# Side chains at a minibinder interface with UPF0102 protein AQF98_18285

The target is UPF0102 protein AQF98_18285, from Bacteroidota.

Target sequence: MALHNDLGLEGEKIAKGYLEQRGYEILEENWAFGKAEIDLIAYSHKKLIFVEVKTRSNISFGMPEDFVDLAKQKQMEIAANEYIELMDHQGEIRFDIVAIVFDKQNKYTINHIEDAFWPY

Starting binder sequence: MRRRRKRGGAAARAFDAIADEFLARLEAMPNPSSGEITELQRGAVKALRANGLDMGDLIELVLILRERLEELRRR

This is the structural model for those sequences.
Amino acid sequence: MALHNDLGLEGEKIAKGYLEQRGYEILEENWAFGKAEIDLIAYSHKKLIFVEVKTRSNISFGMPEDFVDLAKQKQMEIAANEYIELMDHQGEIRFDIVAIVFDKQNKYTINHIEDAFWPY
Amino acid sequence: MRRRRKRGGAAARAFDAIADEFLARLEAMPNPSSGEITELQRGAVKALRANGLDMGDLIELVLILRERLEELRRR
Repeated sequence: MALHNDLGLEGEKIAKGYLEQRGYEILEENWAFGKAEIDLIAYSHKKLIFVEVKTRSNISFGMPEDFVDLAKQKQMEIAANEYIELMDHQGEIRFDIVAIVFDKQNKYTINHIEDAFWPY
Repeated sequence: MRRRRKRGGAAARAFDAIADEFLARLEAMPNPSSGEITELQRGAVKALRANGLDMGDLIELVLILRERLEELRRR
């Protein structure tokens, strides 16, 4: 029985603020299409940017978990294609990861991986 | 960064009319689901396109609608 915690929700708030401070316009949070979901959708420099937010404690292994597995990439592609059609976007798109890693003192670091994968 | 949209008089009136209409639709929805919000956005996209407005106008309207939705949910 896992009692939850709000680490994921807190990470998403941190990621949103980080992107906003860098001039990204956040268009959607937790946008869903069918079973597929995208944590954040942003717009910057004429690009639609689909963001996966990864949140973890420093106890986990860090490196491999900064990548999104292929099944999740495919789900993100499905949702992204629907959003591109919804917005009639004709420009470039990008898939990013924003990783939030909390340490034992409740401090965190942010690692923003632009263009982290391309699921096509 | 900030988006500055120069609109001619007719385009400005069309944008304002569309924004007013879709804000009113949003305000009339009791606790809208994500699907209802998506369909609202779809209607707004169609309305802007029908009036020759571009992606910058669309982004601006989406942000206006999202801001209003957050405001309504705080009540």

All structures and effects described here are a model's predictions, and none has been tested experimentally.

## Arginines on helices 2 and 3

Round 1 tries R42E, and the predicted verdict is detrimental. Arg42, on the binder's helix 2, rests against target Leu86, whereas the glutamate variant cannot be placed reliably. A negative charge may be unwelcome so near target Glu82. The starting sequence remains the working design.

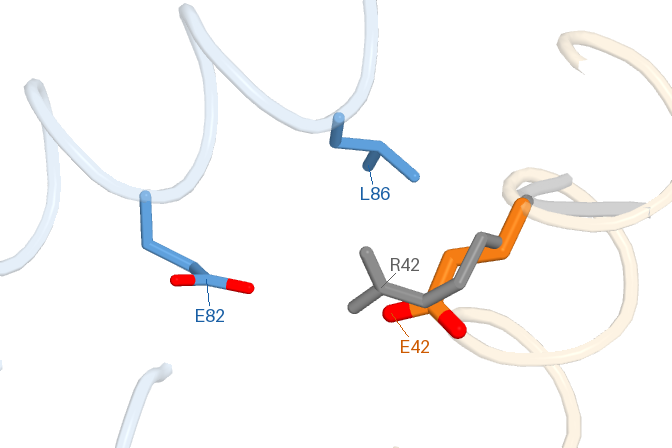
R42E laid onto the earlier pose, with the old side chain gray, the new one orange and target Glu82 and Leu86 blue. Dashes in these pictures mark polar contacts in a single prediction; the discussion ignores those that don't recur across predictions.

In round 2, R42Y appears in this model to leave the binder worse at binding the target. Tyrosine could in principle cover target Leu86, but no dependable pose emerges. Its rigid, neutral ring is probably a poor substitute for a flexible, positive side chain, and Arg42 stays.

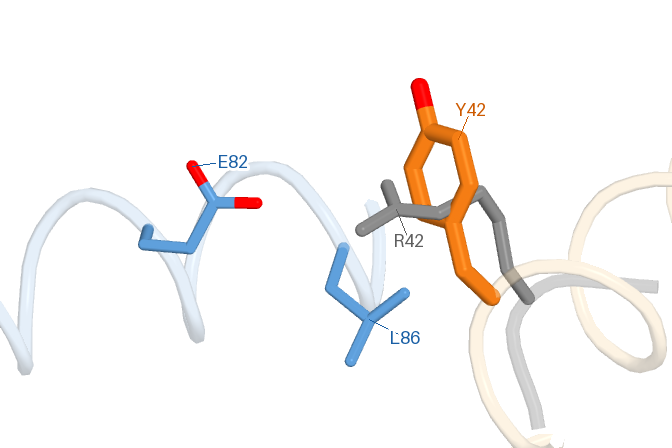
R42Y beside target Glu82 and Leu86.

Round 3 tests R66M, which per the model probably lowers affinity. Arg66, on the binder's helix 3, forms a salt bridge with target Glu28. Methionine has much of the length but no charge, a plausible reason for the loss, although the variant's pose is uncertain. Arg66 is retained.

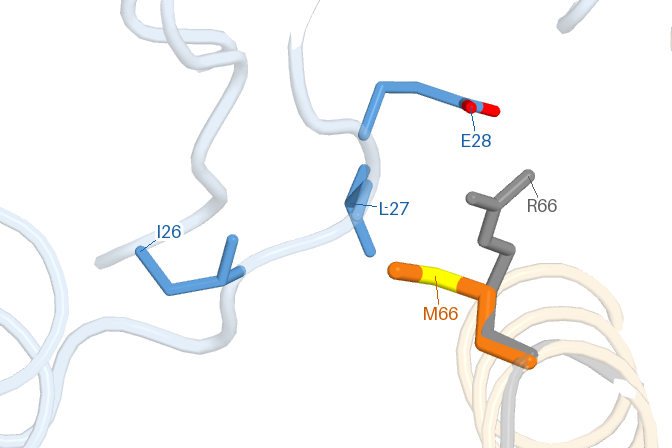
R66M laid onto the earlier pose, with target Ile26, Leu27 and Glu28.

## The binder's N-terminal loop

Round 4 brings M1H, and the computed effect is inconsequential. Binder Met1 has no stable contact with the target, so there is apparently little to lose. The variant's placement is too uncertain to show what histidine does, and it is not carried forward.

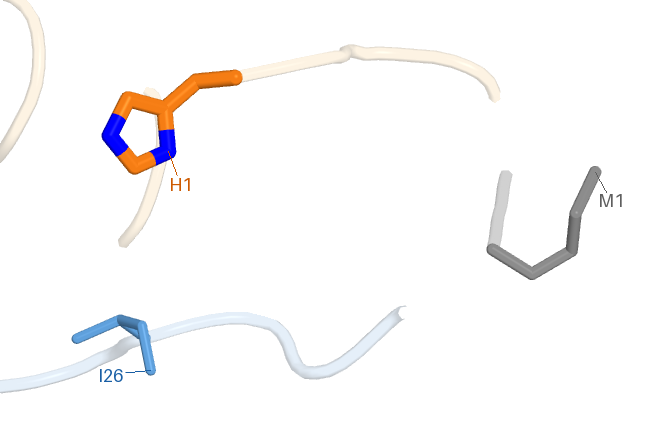
M1H laid onto the earlier pose, with target Ile26.

In round 5, R3V appears to leave the modelled binder no better or worse at binding. Neither arginine nor valine holds a lasting target contact from this loop position, which fits the indifference to such different chemistry. The working design is unchanged.

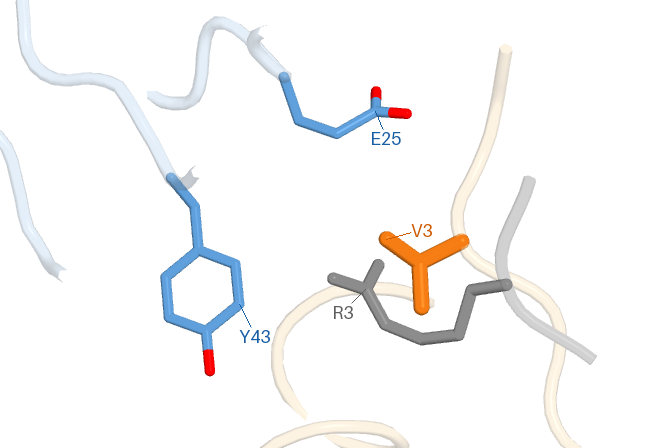
R3V with target Glu25 and Tyr43.

## Helix 3 and the target's strands

Round 6 tries L63M, which the model suggests lowers affinity. Binder Leu63 lies against target Glu25 and Leu27, while the methionine variant has no well-defined pose. Both side chains are hydrophobic, so leucine's branched shape may be what suits this strand. Leu63 stays.

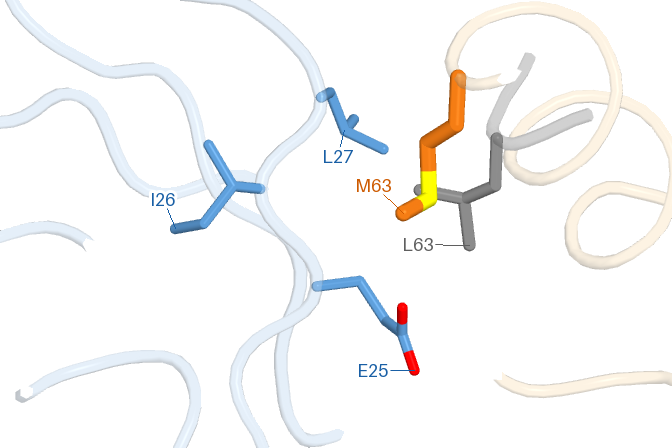
L63M with target Glu25, Ile26 and Leu27.

Round 7 tests I59V, and the predicted verdict is beneficial. Valine is one carbon smaller than isoleucine and touches the same target residues, Leu27 and Tyr43. Nearby, binder Met55 gains contact with target Leu48, while binder Val62 loses target Leu27. The smaller side chain may let the helix settle more comfortably. I59V enters the working design.

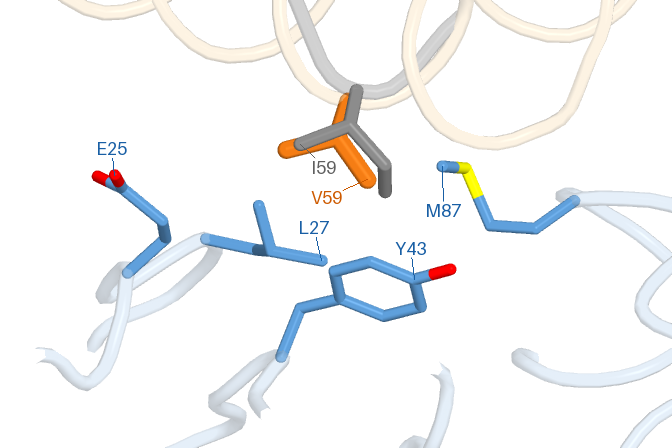
I59V among target Glu25, Leu27, Tyr43 and Met87.

In round 8, L63P appears in this model to leave the binder far worse at binding. The leucine that meets target Glu25 and Leu27 is gone, and the complex has no reliable arrangement. Proline lacks the backbone amide hydrogen that helices use for hydrogen bonding, so it may also distort helix 3. It is set aside.

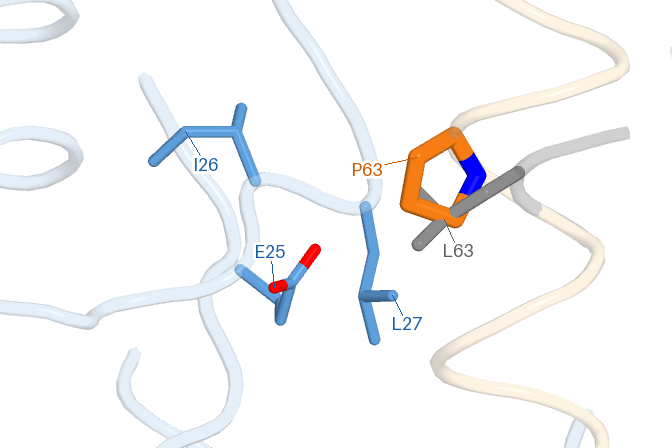
L63P with target Glu25, Ile26 and Leu27.

Round 9 tries R66Y, which per the model probably lowers affinity sharply. In the working design, Arg66 now leans against target Glu28 without the earlier salt bridge. The variant cannot be positioned with confidence, but a neutral ring plausibly suits this acidic stretch less well. Arg66 remains.

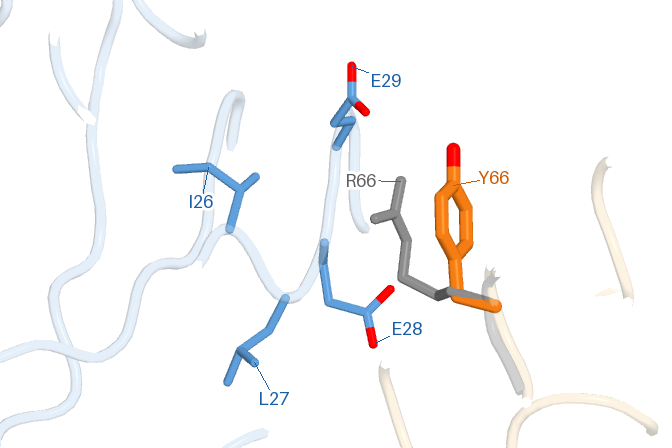
R66Y laid onto the earlier pose, with target Ile26, Leu27, Glu28 and Glu29.

Round 10 tests R66G, and the computed verdict is strongly detrimental. Glycine has no side chain to reach target Glu28 and tends to loosen helices. Either could matter, and with no trustworthy pose the two cannot be separated. The replacement is dropped.

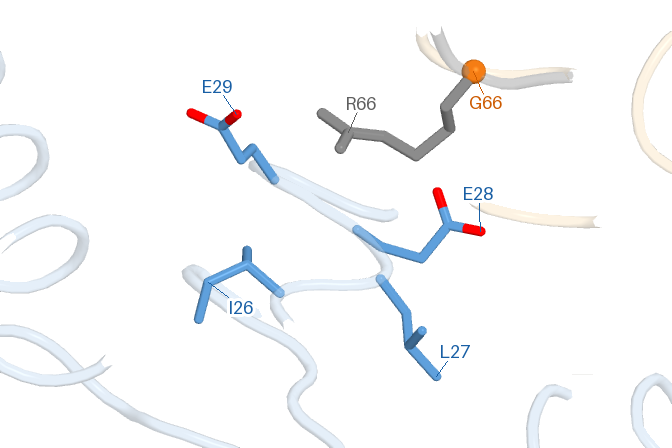
R66G laid onto the earlier pose, with target Ile26, Leu27, Glu28 and Glu29.

In round 11, L63Y appears to make the modelled binder worse at binding. Where leucine meets target Glu25 and Leu27, tyrosine finds no steady partner. Binder Thr38, Met55 and Val59 also lose contact with target Leu86, Leu48 and Tyr43, respectively, although binder Arg49 gains a hydrogen bond to the backbone of target Met87. Such scattered changes suggest that the bulky ring shifts the whole binder. Leu63 is kept.

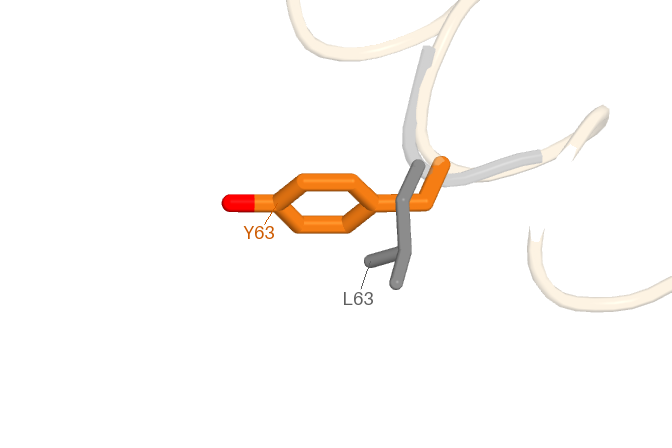
L63Y with the old binder laid onto the new pose and no target residue close enough to draw.

## Along helix 2

Round 12 brings R42I, for which the model predicts a large drop in affinity. In the working design, Arg42 both touches target Leu86 and forms a salt bridge with target Glu82. Isoleucine could offer only the hydrophobic part, and its variant has no clear pose. All three replacements here remove the positive charge, a likely common cause. Arg42 stays.

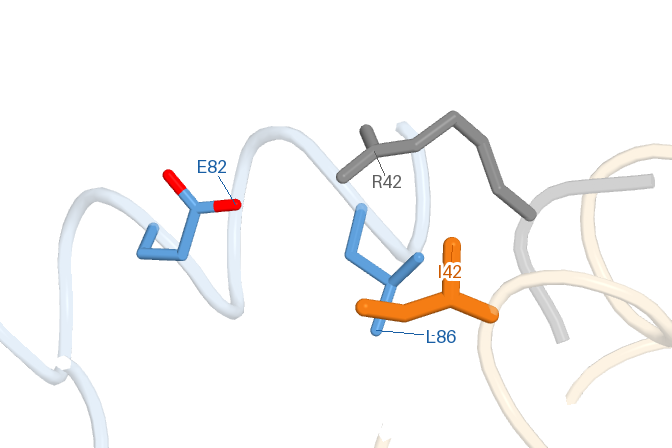
R42I beside target Glu82 and Leu86.

Round 13 tries S34Q, and the predicted effect is beneficial. Binder Ser34 makes no persistent target contact, whereas glutamine forms a hydrogen bond to the backbone of target Ala32. The longer side chain seems to span a gap that serine cannot. S34Q joins I59V in the working design.

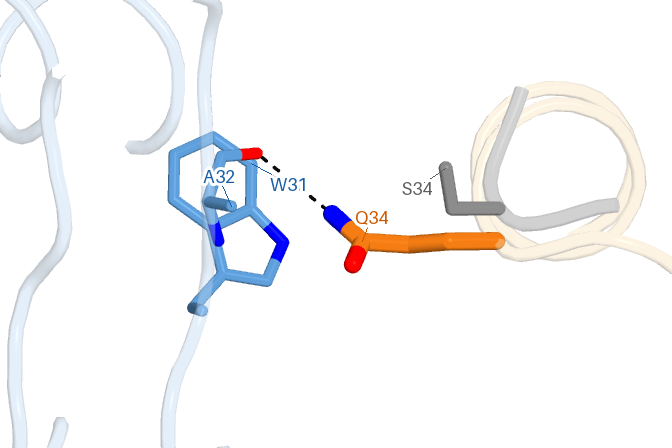
S34Q with target Trp31 and Ala32.

## Helix 3 near target Met87 and Leu27

In round 14, M55Y appears in this model to leave the binder far worse at binding. Binder Met55 nestles among target Tyr43, Leu48, Met87 and His89. Tyrosine trades Leu48 for target Asp88 and adds a hydrogen bond to His89. Elsewhere, binder Glu70 gains a salt bridge with target Lys16, but binder Val59 loses target Leu27. The polar gains apparently cannot repay a poorer hydrophobic fit, and Met55 is retained.

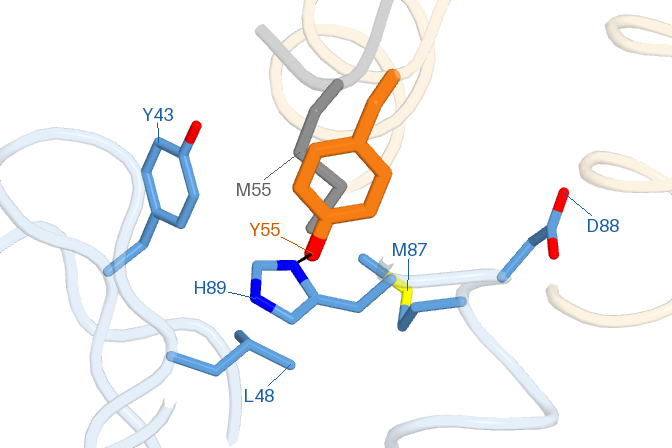
M55Y among target Tyr43, Leu48, Met87, Asp88 and His89.

Round 15 tests R66A, which per the model probably lowers affinity greatly. Binder Arg66 now only grazes target Leu27, and the variant's pose is unresolved, so the contacts do not explain so large a loss. Since alanine favors helices, helix weakening is an unlikely shared explanation at this position. The working design stands.

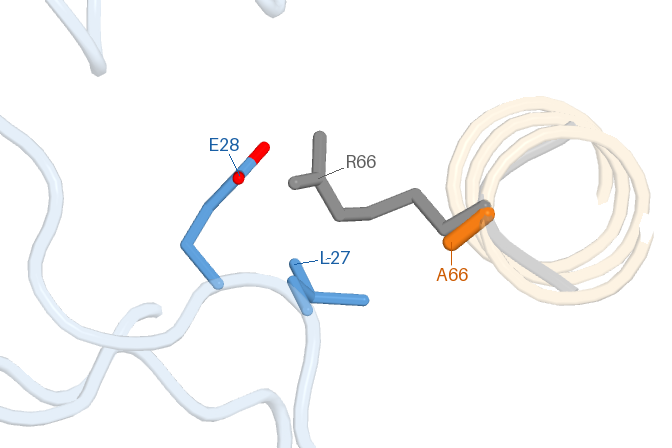
R66A laid onto the earlier pose, with target Leu27 and Glu28.

Round 16 tries R66V, and the predicted verdict is strongly detrimental. Valine might seem a fair partner for target Leu27, which arginine only brushes, yet no reliable pose results. Every replacement tried here is neutral, so attraction to the nearby target glutamates may be what is missing. Arg66 stays.

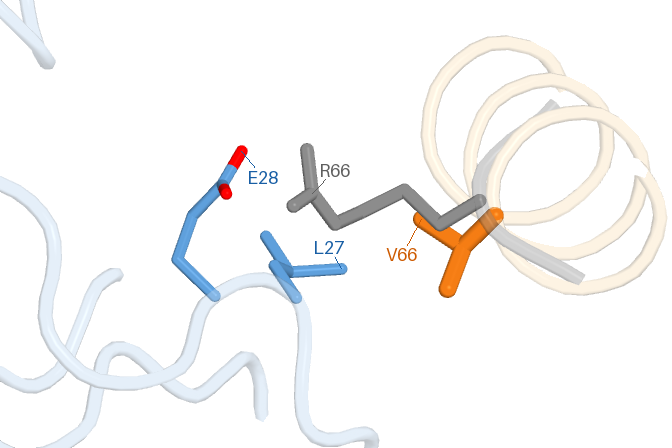
R66V laid onto the earlier pose, with target Leu27 and Glu28.

In round 17, L58A appears to leave the modelled binder better at binding. Binder Leu58 presses against target Met87, which alanine scarcely reaches, and binder Gln41 loses its contact with target Leu86. These losses do not explain the gain, though relief of crowding is one possibility. L58A is carried forward.

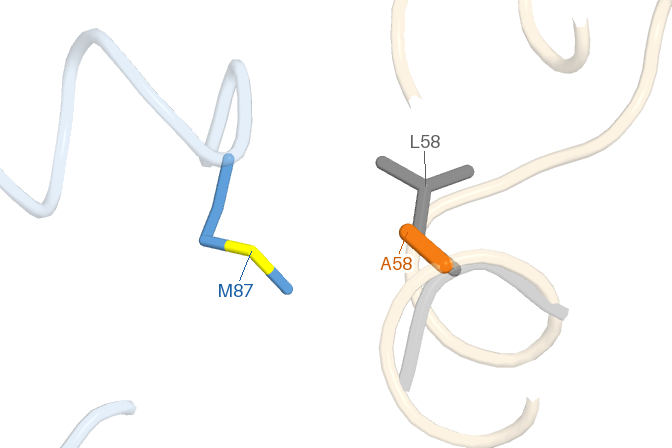
L58A beside target Met87.

## The interface as a whole

The best design carries I59V+S34Q+L58A and is predicted to bind far better than the start.

Final binder sequence: MRRRRKRGGAAARAFDAIADEFLARLEAMPNPSQGEITELQRGAVKALRANGLDMGDAVELVLILRERLEELRRR

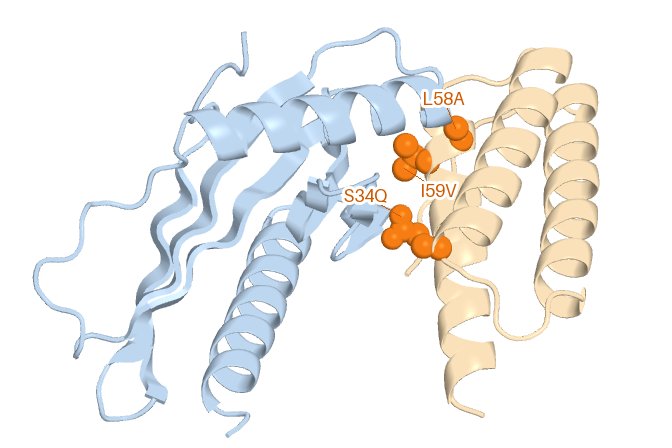
The final complex, with the target pale blue, the binder pale orange and the side chains that differ from the start as orange spheres.

The predictions favor a hydrophobic center built from side chains of modest size. Binder Val45 and Val62 meet target Met87, and binder Met55 fits among target Tyr43, Met87 and His89. Binder Val59 and Leu63 cover target Leu27, while binder Thr38 touches target Leu86. Smaller is favored at positions 58 and 59, whereas position 63 prefers leucine to every alternative tried.

Around this center, the predictions favor long polar side chains and positive charge. Binder Gln34 forms a hydrogen bond with the backbone of target Ala32, as binder Arg66 does with that of target Leu27 in the final complex, and binder Arg42 pairs with target Glu82. Binder Gln41 and Arg49 engage target Glu28 and Asp88, respectively, though neither is varied here. Binder Arg3 ends up paired with target Glu25, but its earlier replacement makes little difference.

The predictions argue against removing arginine from binder positions 42 and 66, placing tyrosine at 55 or 63, or putting proline into the helix at 63. They favor a new hydrogen bond where it leaves the hydrophobic fit intact.